Q: How does this starting antibody Fv sit on its target, a response regulator transcription factor from Actinomycetes?

Target: MGRPRPLPGQRRAEARYTLNCDEPAIGALVSHVSDPHAVPPDPDKAKLFEGLTPRELEVVRLVVEGLDNAEIGRRVFISPFTAKTHVNRAMAKVGARDRAQLVSLAVQAGIRP

Starting design: VH: EVQLVESGGGLVQPGGSLRLSCAASGFTLSTSGMSWVRQAPGKGLEWVSVISIIGIAFYADSVKGRFTISRHNSKNTLYLQMNSLRAEDTAVYYCARPQYDDYVWGQGTTVTVSS VL: DIVMTQSPSFLSASVGDRVTITCRASQGDIGNDLAWYQQKPGKAPKLLIYAADELASGVPSRFSGSGSGTEFTLTISSLQPEDFATYYCQQTHDSDAGTFGQGTKLEIK

Computed backbone of the complex, before any changes:
């Protein structure tokens, strides 16, 4: 499953996406910052996020920053409706019942702003 | 003031390589998705590539396997590595920060692929 | 990649005219993740409309957008001399390619 989809709402057999920054995509999301007081990522919580699409992971990162759906849409250049869809799909895949629980699980997984 | 400045364009032979740079100022590059868009002479806009806030890249079918988008956070610079260049890659290349109400384009840098 | 098809490709109109340009997605419902751009020769494009119908900052109210799903429309209610340009739509859905329509060149009649 870990392959990005080129079109929303469609599942396709696609070439693997590549990380094109200084860090691996998942590692960039769940890595520890240089804060000596930070709690290490919980491996069981980190596994909950492995099934998310690249957009869902990006949106979760922004949810952790405290952005609402309109603010997320602005930052990633999609509508607030589409941002809400990604948040809802992420919550469903992770098993979060609401946004607050999504943030709690994401932070425990090592996802930081 | 948010600004994007492209550089690295030029004349290159078919099969050659070129790296474009896009220096960002007025914002931290890693806080935004970034894209490359090109325009061949007399033609329309063509999306080339995007790198997400979390560093995941996507490419147009026409450039997959030949082009690589990346960013260097400490230099606040976006790159497009272009390999195995073809005549049809000749275009003005723009970098862009696509955000609602704060959409920013660079001025473009010209790539010419010719014998 | 999603193909975005604009209609018409070329349009001749007079100052004061009402102009409508359409854009269709080849596959899949893209919701309202559609943007419109204006481009004048030698310049980078300028964002006009995002989220199908939201006017970008500083864009005159004579521009409007509509549509959702697979079909979208840009309308200019009363053309001004500065509106003669090429117009592009772009789908902005999901983490996929942000493909552009082929463009609509609007020229003075």

A: Structures and binding changes here are all computed, not measured in a lab. Numbering is sequential along each chain. HC and LC mark the binder's heavy and light chains, and other residues are the target's.

CDR-H2 lies against the target helix bearing Pro54 and Glu58, and pairs backbone to backbone with the loop around Asn20. CDR-H3 and the light chain surround target Phe77, while LC Asp33 hydrogen-bonds to nearby Ser79 and Thr82.

Q: Does HC Ile54Trp + HC Gly55Val + LC Asp94Ile + LC Ser95Ala weaken or strengthen the association?

A: It is predicted to weaken it greatly, leaving no reliable pose. HC Ile54 normally rests on target Leu57, Glu58 and Arg61, and HC Gly55 pairs with Asn20's backbone. Larger side chains may crowd this turn.

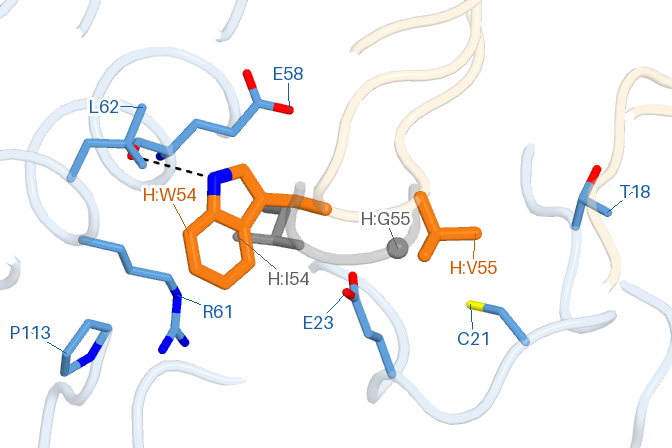
HC Ile54Trp + HC Gly55Val near target Glu58 and Arg61, with old side chains gray, new ones orange and target residues blue. These views use one predicted model apiece and draw its polar contacts as dashes; the description keeps to bonds found in a majority of the models.

Q: Imagine the start with HC Tyr59Leu + LC Gly28Arg + LC Thr92Lys. How does its affinity compare?

A: Predicted affinity is far lower, and the placement is uncertain. Leucine cannot keep HC Tyr59's hydrogen bond to target Asn20, and lysine may be too long for LC Thr92's place against Phe77.

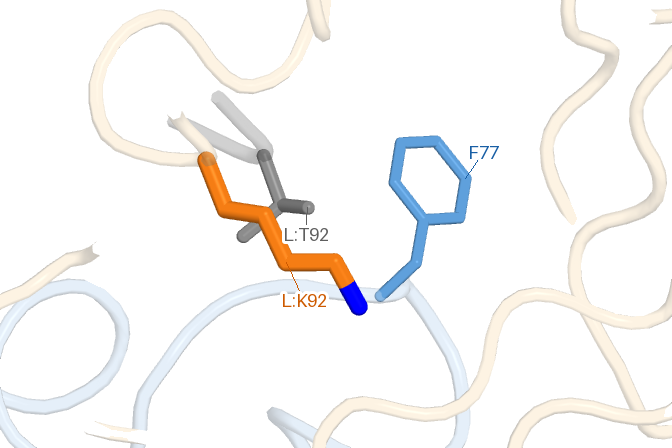
LC Thr92Lys beside target Phe77.

Q: Would HC Gly33Pro + LC Tyr50Val be a stronger or weaker candidate?

A: Stronger, by prediction, and it becomes the running best. HC Pro33 meets target Val76, where glycine has no steady contact, and LC Val50 still reaches Phe77. The added nonpolar packing may outweigh HC Tyr100's lost contact with Gly73, though neither swap is tested alone.

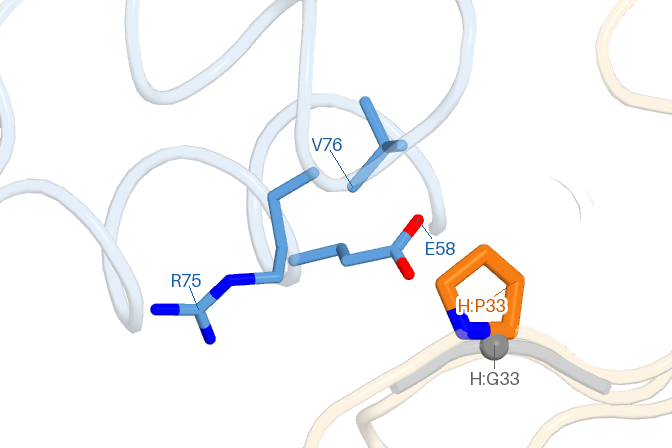
HC Gly33Pro near target Arg75 and Val76.

Q: How does HC Ala57Ser + HC Tyr103Leu + LC Asp33Tyr + LC Ala51Asp alter the interaction?

A: The modelled interaction is sharply diminished, with no dependable pose. Tyrosine probably cannot reproduce LC Asp33's hydrogen bonds to target Ser79 and Thr82, and LC Asp51 puts charge where alanine sits against Ser79.

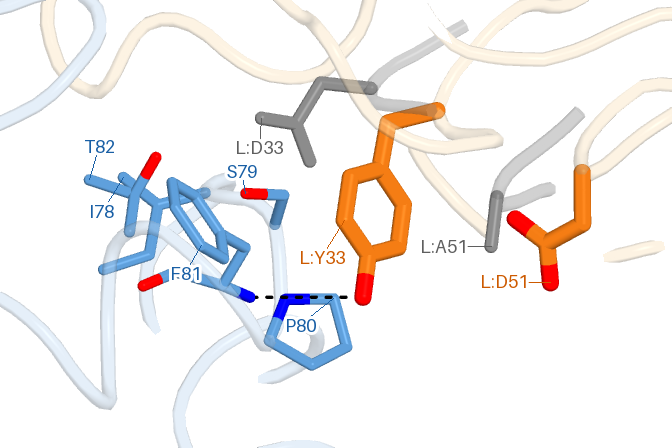
LC Asp33Tyr + LC Ala51Asp near target Ser79 and Thr82.

Q: Does HC Ser32Tyr + HC Phe58Met + HC Tyr59Leu + LC Gln90Val weaken or strengthen binding?

A: It weakens predicted binding severely, and the mutant cannot be placed reliably. Losing HC Phe58's ring against target Pro54 and HC Tyr59's bond to Asn20 may both contribute.

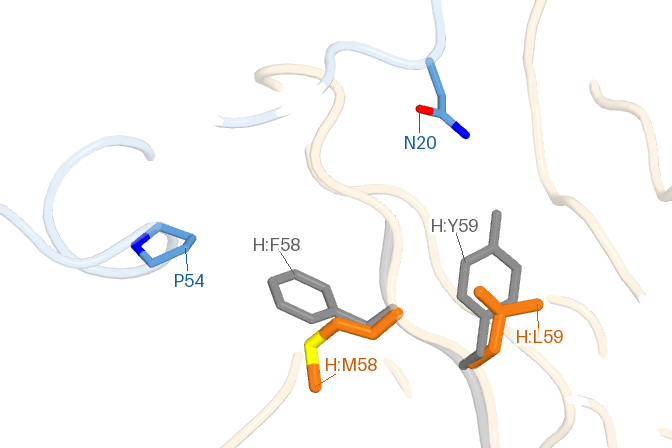
HC Phe58Met + HC Tyr59Leu, overlaid on the earlier pose, near target Asn20 and Pro54.

Q: Suppose the running best takes HC Thr31Asp + HC Ser52Ala. How does affinity compare?

A: It is predicted to be lower. HC Asp31 keeps the backbone hydrogen bond to target Arg75, and HC Ala52 grazes Glu58 as serine does, so the contacts do not explain the drop.

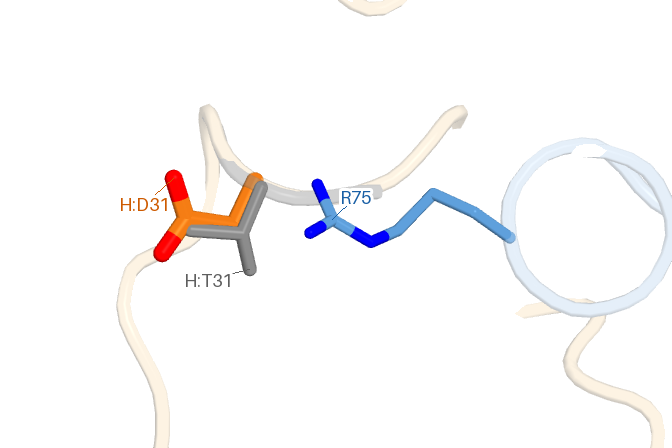
HC Thr31Asp beside target Arg75.

Q: Would HC Gly55Gln + HC Ala57Ser make a stronger or weaker binder?

A: Weaker, in the prediction. HC Ser57 pairs with target Thr18's backbone, but Asn20 loses its hydrogen bonds to HC Gly55, HC Tyr59 and HC Ile69. Glycine may allow a backbone shape that this network needs.

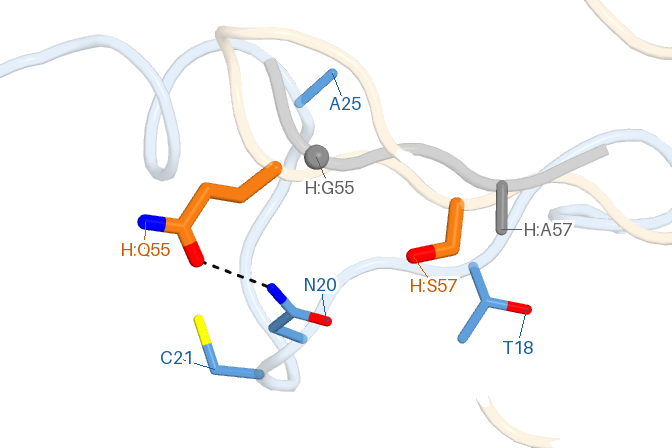
HC Gly55Gln + HC Ala57Ser near target Thr18 and Asn20.

Q: What does HC Thr31Ile + HC Asp101Ser do to the interaction?

A: The computed interaction is greatly diminished. In the running best, HC Asp101 forms a salt bridge with target Arg74, which neutral serine cannot replace. Target Arg75 also loses its hydrogen bond to the HC Thr31 backbone and its packing with HC Gln99.

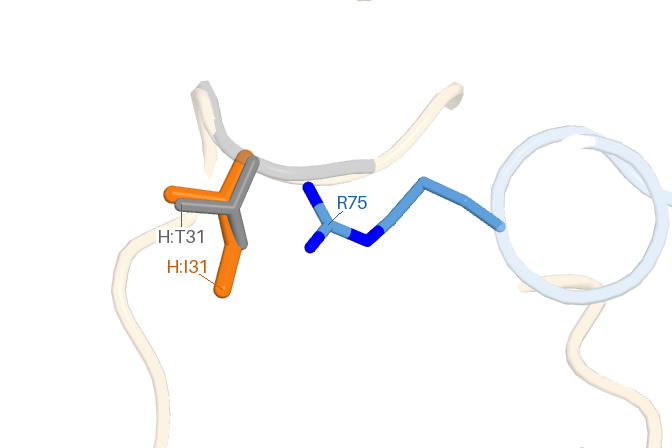
HC Thr31Ile beside target Arg75.

Q: Does HC Pro33Tyr + HC Gln99Leu + HC Tyr103His weaken or strengthen the association?

A: It is expected to weaken it greatly. HC Tyr33 trades packing against target Val76 for a hydrogen bond to Arg55, while the other swapped positions keep their partners. Bonds from HC Ser74 to target Asp22 and HC Tyr100 to target Arg74 disappear, suggesting a wider disturbance.

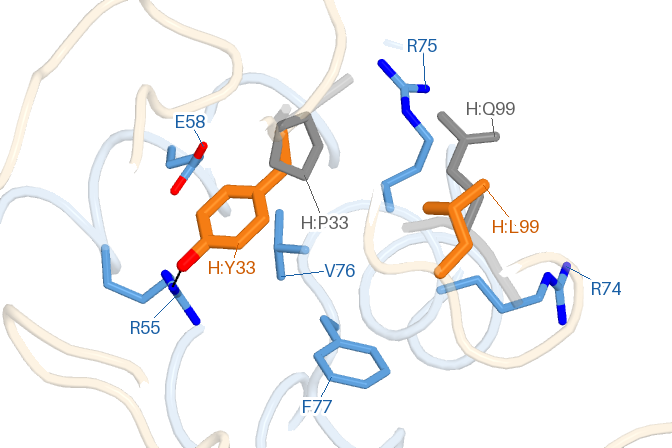
HC Pro33Tyr + HC Gln99Leu near target Arg55, Arg75 and Val76.

Q: Picture the running best with HC Ser52Leu + LC Asn32Glu + LC Gly98Arg. How does affinity compare?

A: Predicted affinity is higher, and these swaps carry forward. HC Leu52 lies against target Pro54 and Glu58, where serine only brushes Glu58. LC Arg98 adds a hydrogen bond to Val76's backbone, despite sitting near the like-charged Arg55. These gains may outweigh losing LC Asn32's bond to Ser79.

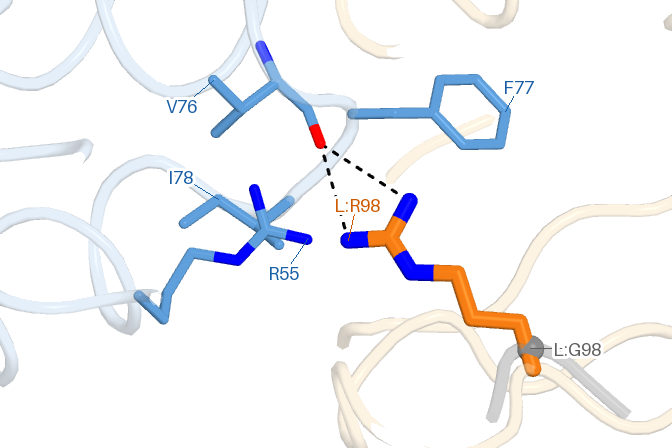
LC Gly98Arg near target Arg55 and Val76, with the old binder overlaid on the new pose.

Q: Is HC Pro33Ser + HC Ile54Asp + HC Phe58Tyr + HC Tyr100Ser a stronger or weaker candidate?

A: Far weaker, by prediction, with no trustworthy pose. Aspartate brings charge to HC Ile54's site beside target Leu57 and acidic Glu58, and serine removes HC Tyr100's ring from Arg74, Phe77 and Ile78. Either could be costly.

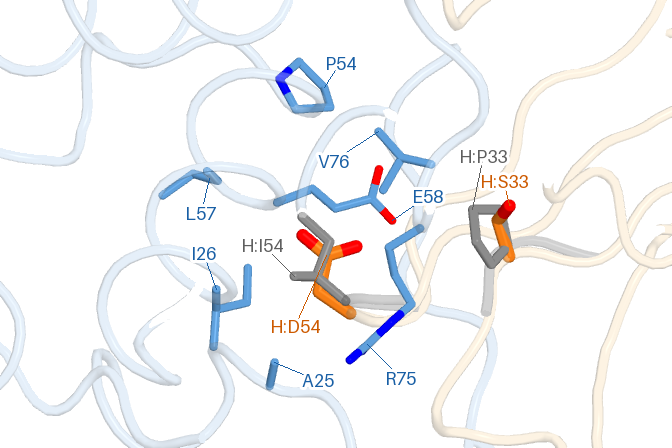
HC Ile54Asp + HC Pro33Ser, overlaid on the earlier pose, near target Leu57, Glu58 and Val76.

Q: How does HC Leu52Asp + LC Glu32Asn + LC Arg98Leu change the interaction?

A: It is heavily diminished in the model, and the pose is unresolved. HC Asp52 may repel target Glu58, and leucine lacks LC Arg98's hydrogen-bonding side chain. Restoring LC Asn32 does not compensate.

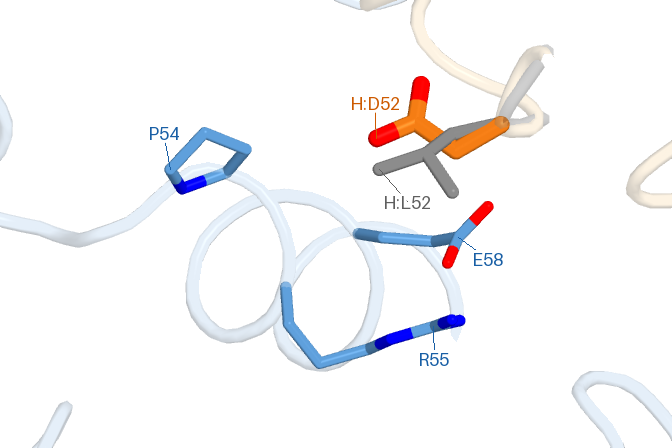
HC Leu52Asp, overlaid on the earlier pose, near target Pro54 and Glu58.

Q: Does HC Pro98Thr + LC Asp33Thr + LC Thr92Ser + LC Ser95Pro weaken or strengthen binding?

A: It greatly weakens predicted binding, and the pose shifts. LC Thr33 touches target Ile78 and Thr82 but loses aspartate's hydrogen bonds, and LC Pro95 gives up serine's contact with Arg55. LC Ser92 still bonds to Phe77's backbone, though both it and HC Tyr100 stop packing against that residue.

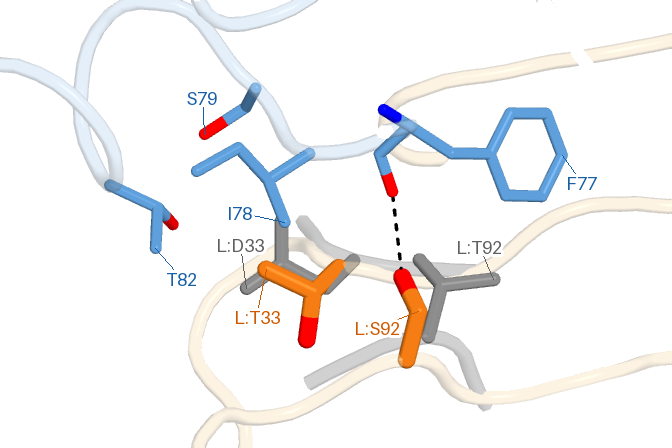
LC Asp33Thr + LC Thr92Ser near target Phe77, Ser79 and Thr82.

Q: Imagine the mutant HC Pro33Ser + HC Ile54Pro + HC Gly55Arg + HC Phe58Tyr. How does its affinity compare?

A: Computed affinity is far lower, with no settled placement. Adding proline and removing glycine may distort the CDR-H2 turn that touches both the target helix and Asn20.

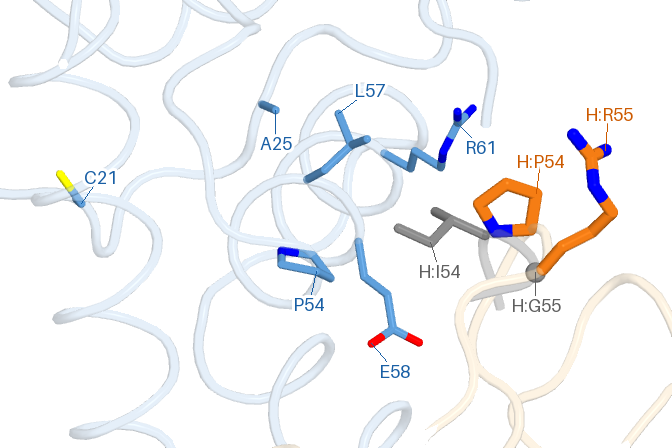
HC Ile54Pro + HC Gly55Arg near target Cys21, Leu57 and Glu58.

Q: Would HC Ser32Ala + HC Ile56Pro + LC Asp96Glu be stronger or weaker?

A: Much weaker, the model predicts, and its pose is unclear. Of the replaced residues, only HC Ile56 makes substantial contact, with target Tyr17 and Pro54, so proline's backbone restriction is a plausible cause.

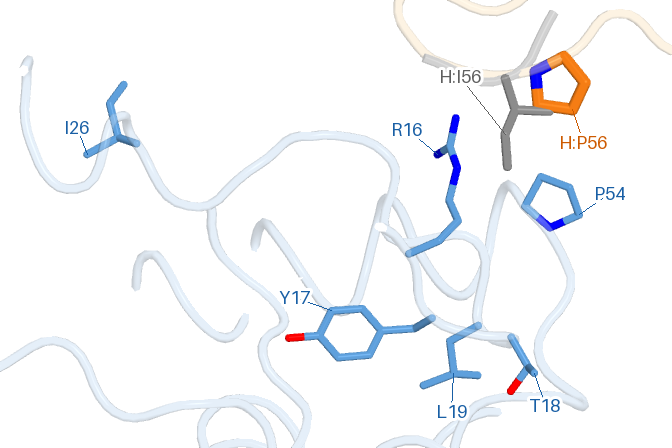
HC Ile56Pro near target Tyr17 and Pro54.

Q: How does HC Thr31Ile + HC Pro98Asp alter the interaction?

A: It leaves the predicted interaction about the same, so the running best stays. HC Asp98 loses proline's close fit against target Phe77, but HC Ile31 keeps its backbone bond to Arg75, and HC Ser32 gains a bond to that residue. Tolerance of HC Thr31Ile here hints that HC Asp101Ser drives the loss when those swaps are paired.

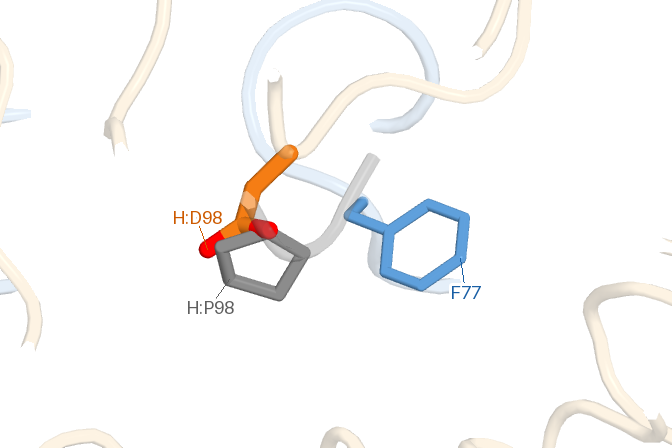
HC Pro98Asp beside target Phe77.

Q: Does HC Met34Ser + HC Leu52Ile + HC Ile56Val + LC Thr92Ser weaken or strengthen the association?

A: It is predicted to strengthen it, and this mutant becomes the running best. HC Ile52 reaches target Arg55 as well as Pro54 and Glu58. HC Val56 and LC Ser92 preserve the earlier contacts, and HC Ser34, like methionine, makes no steady contact. The broader packing may help, but no swap is isolated.

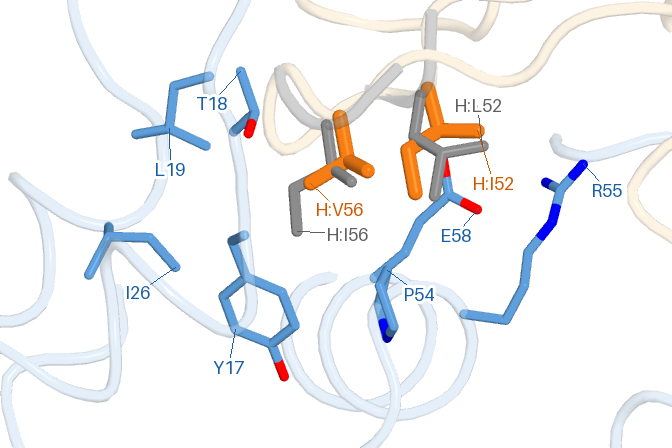
HC Ile56Val + HC Leu52Ile near target Tyr17, Pro54, Arg55 and Glu58.

Q: Which design is best overall?

A: That last mutant, with a confidently modelled interface and far better predicted binding than the start. It carries HC Gly33Pro + HC Met34Ser + HC Ser52Ile + HC Ile56Val + LC Asn32Glu + LC Tyr50Val + LC Thr92Ser + LC Gly98Arg.

Final design: VH: EVQLVESGGGLVQPGGSLRLSCAASGFTLSTSPSSWVRQAPGKGLEWVSVIIIIGVAFYADSVKGRFTISRHNSKNTLYLQMNSLRAEDTAVYYCARPQYDDYVWGQGTTVTVSS VL: DIVMTQSPSFLSASVGDRVTITCRASQGDIGEDLAWYQQKPGKAPKLLIVAADELASGVPSRFSGSGSGTEFTLTISSLQPEDFATYYCQQSHDSDARTFGQGTKLEIK

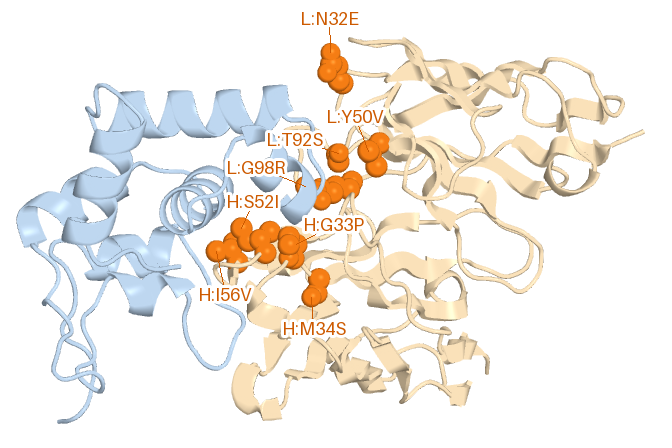
The final complex, with the target pale blue, the binder pale orange and side chains changed from the start as orange spheres.

Q: What does this target want from a binder?

A: The predictions favor nonpolar side chains around its Pro54 to Glu58 stretch: HC Ile52, HC Ile53, HC Ile54, HC Val56 and HC Phe58. They favor HC Gly55 and HC Tyr59 for hydrogen bonding to target Asn20, compact HC Pro33 against Val76, and the rings of HC Tyr100 and HC Tyr103 around Phe77. The favored polar partners are HC Asp101 for target Arg74, LC Asp33 for Ser79 and Thr82, a small hydroxyl residue such as LC Ser92 for Phe77's backbone, and possibly LC Arg98 for Val76's backbone.

They disfavor proline, acidic residues or tryptophan at the CDR-H2 sites where these appear, any tested replacement of HC Gly55, and removal of those polar partners. Because every mutant combines swaps, each single-position preference remains an inference.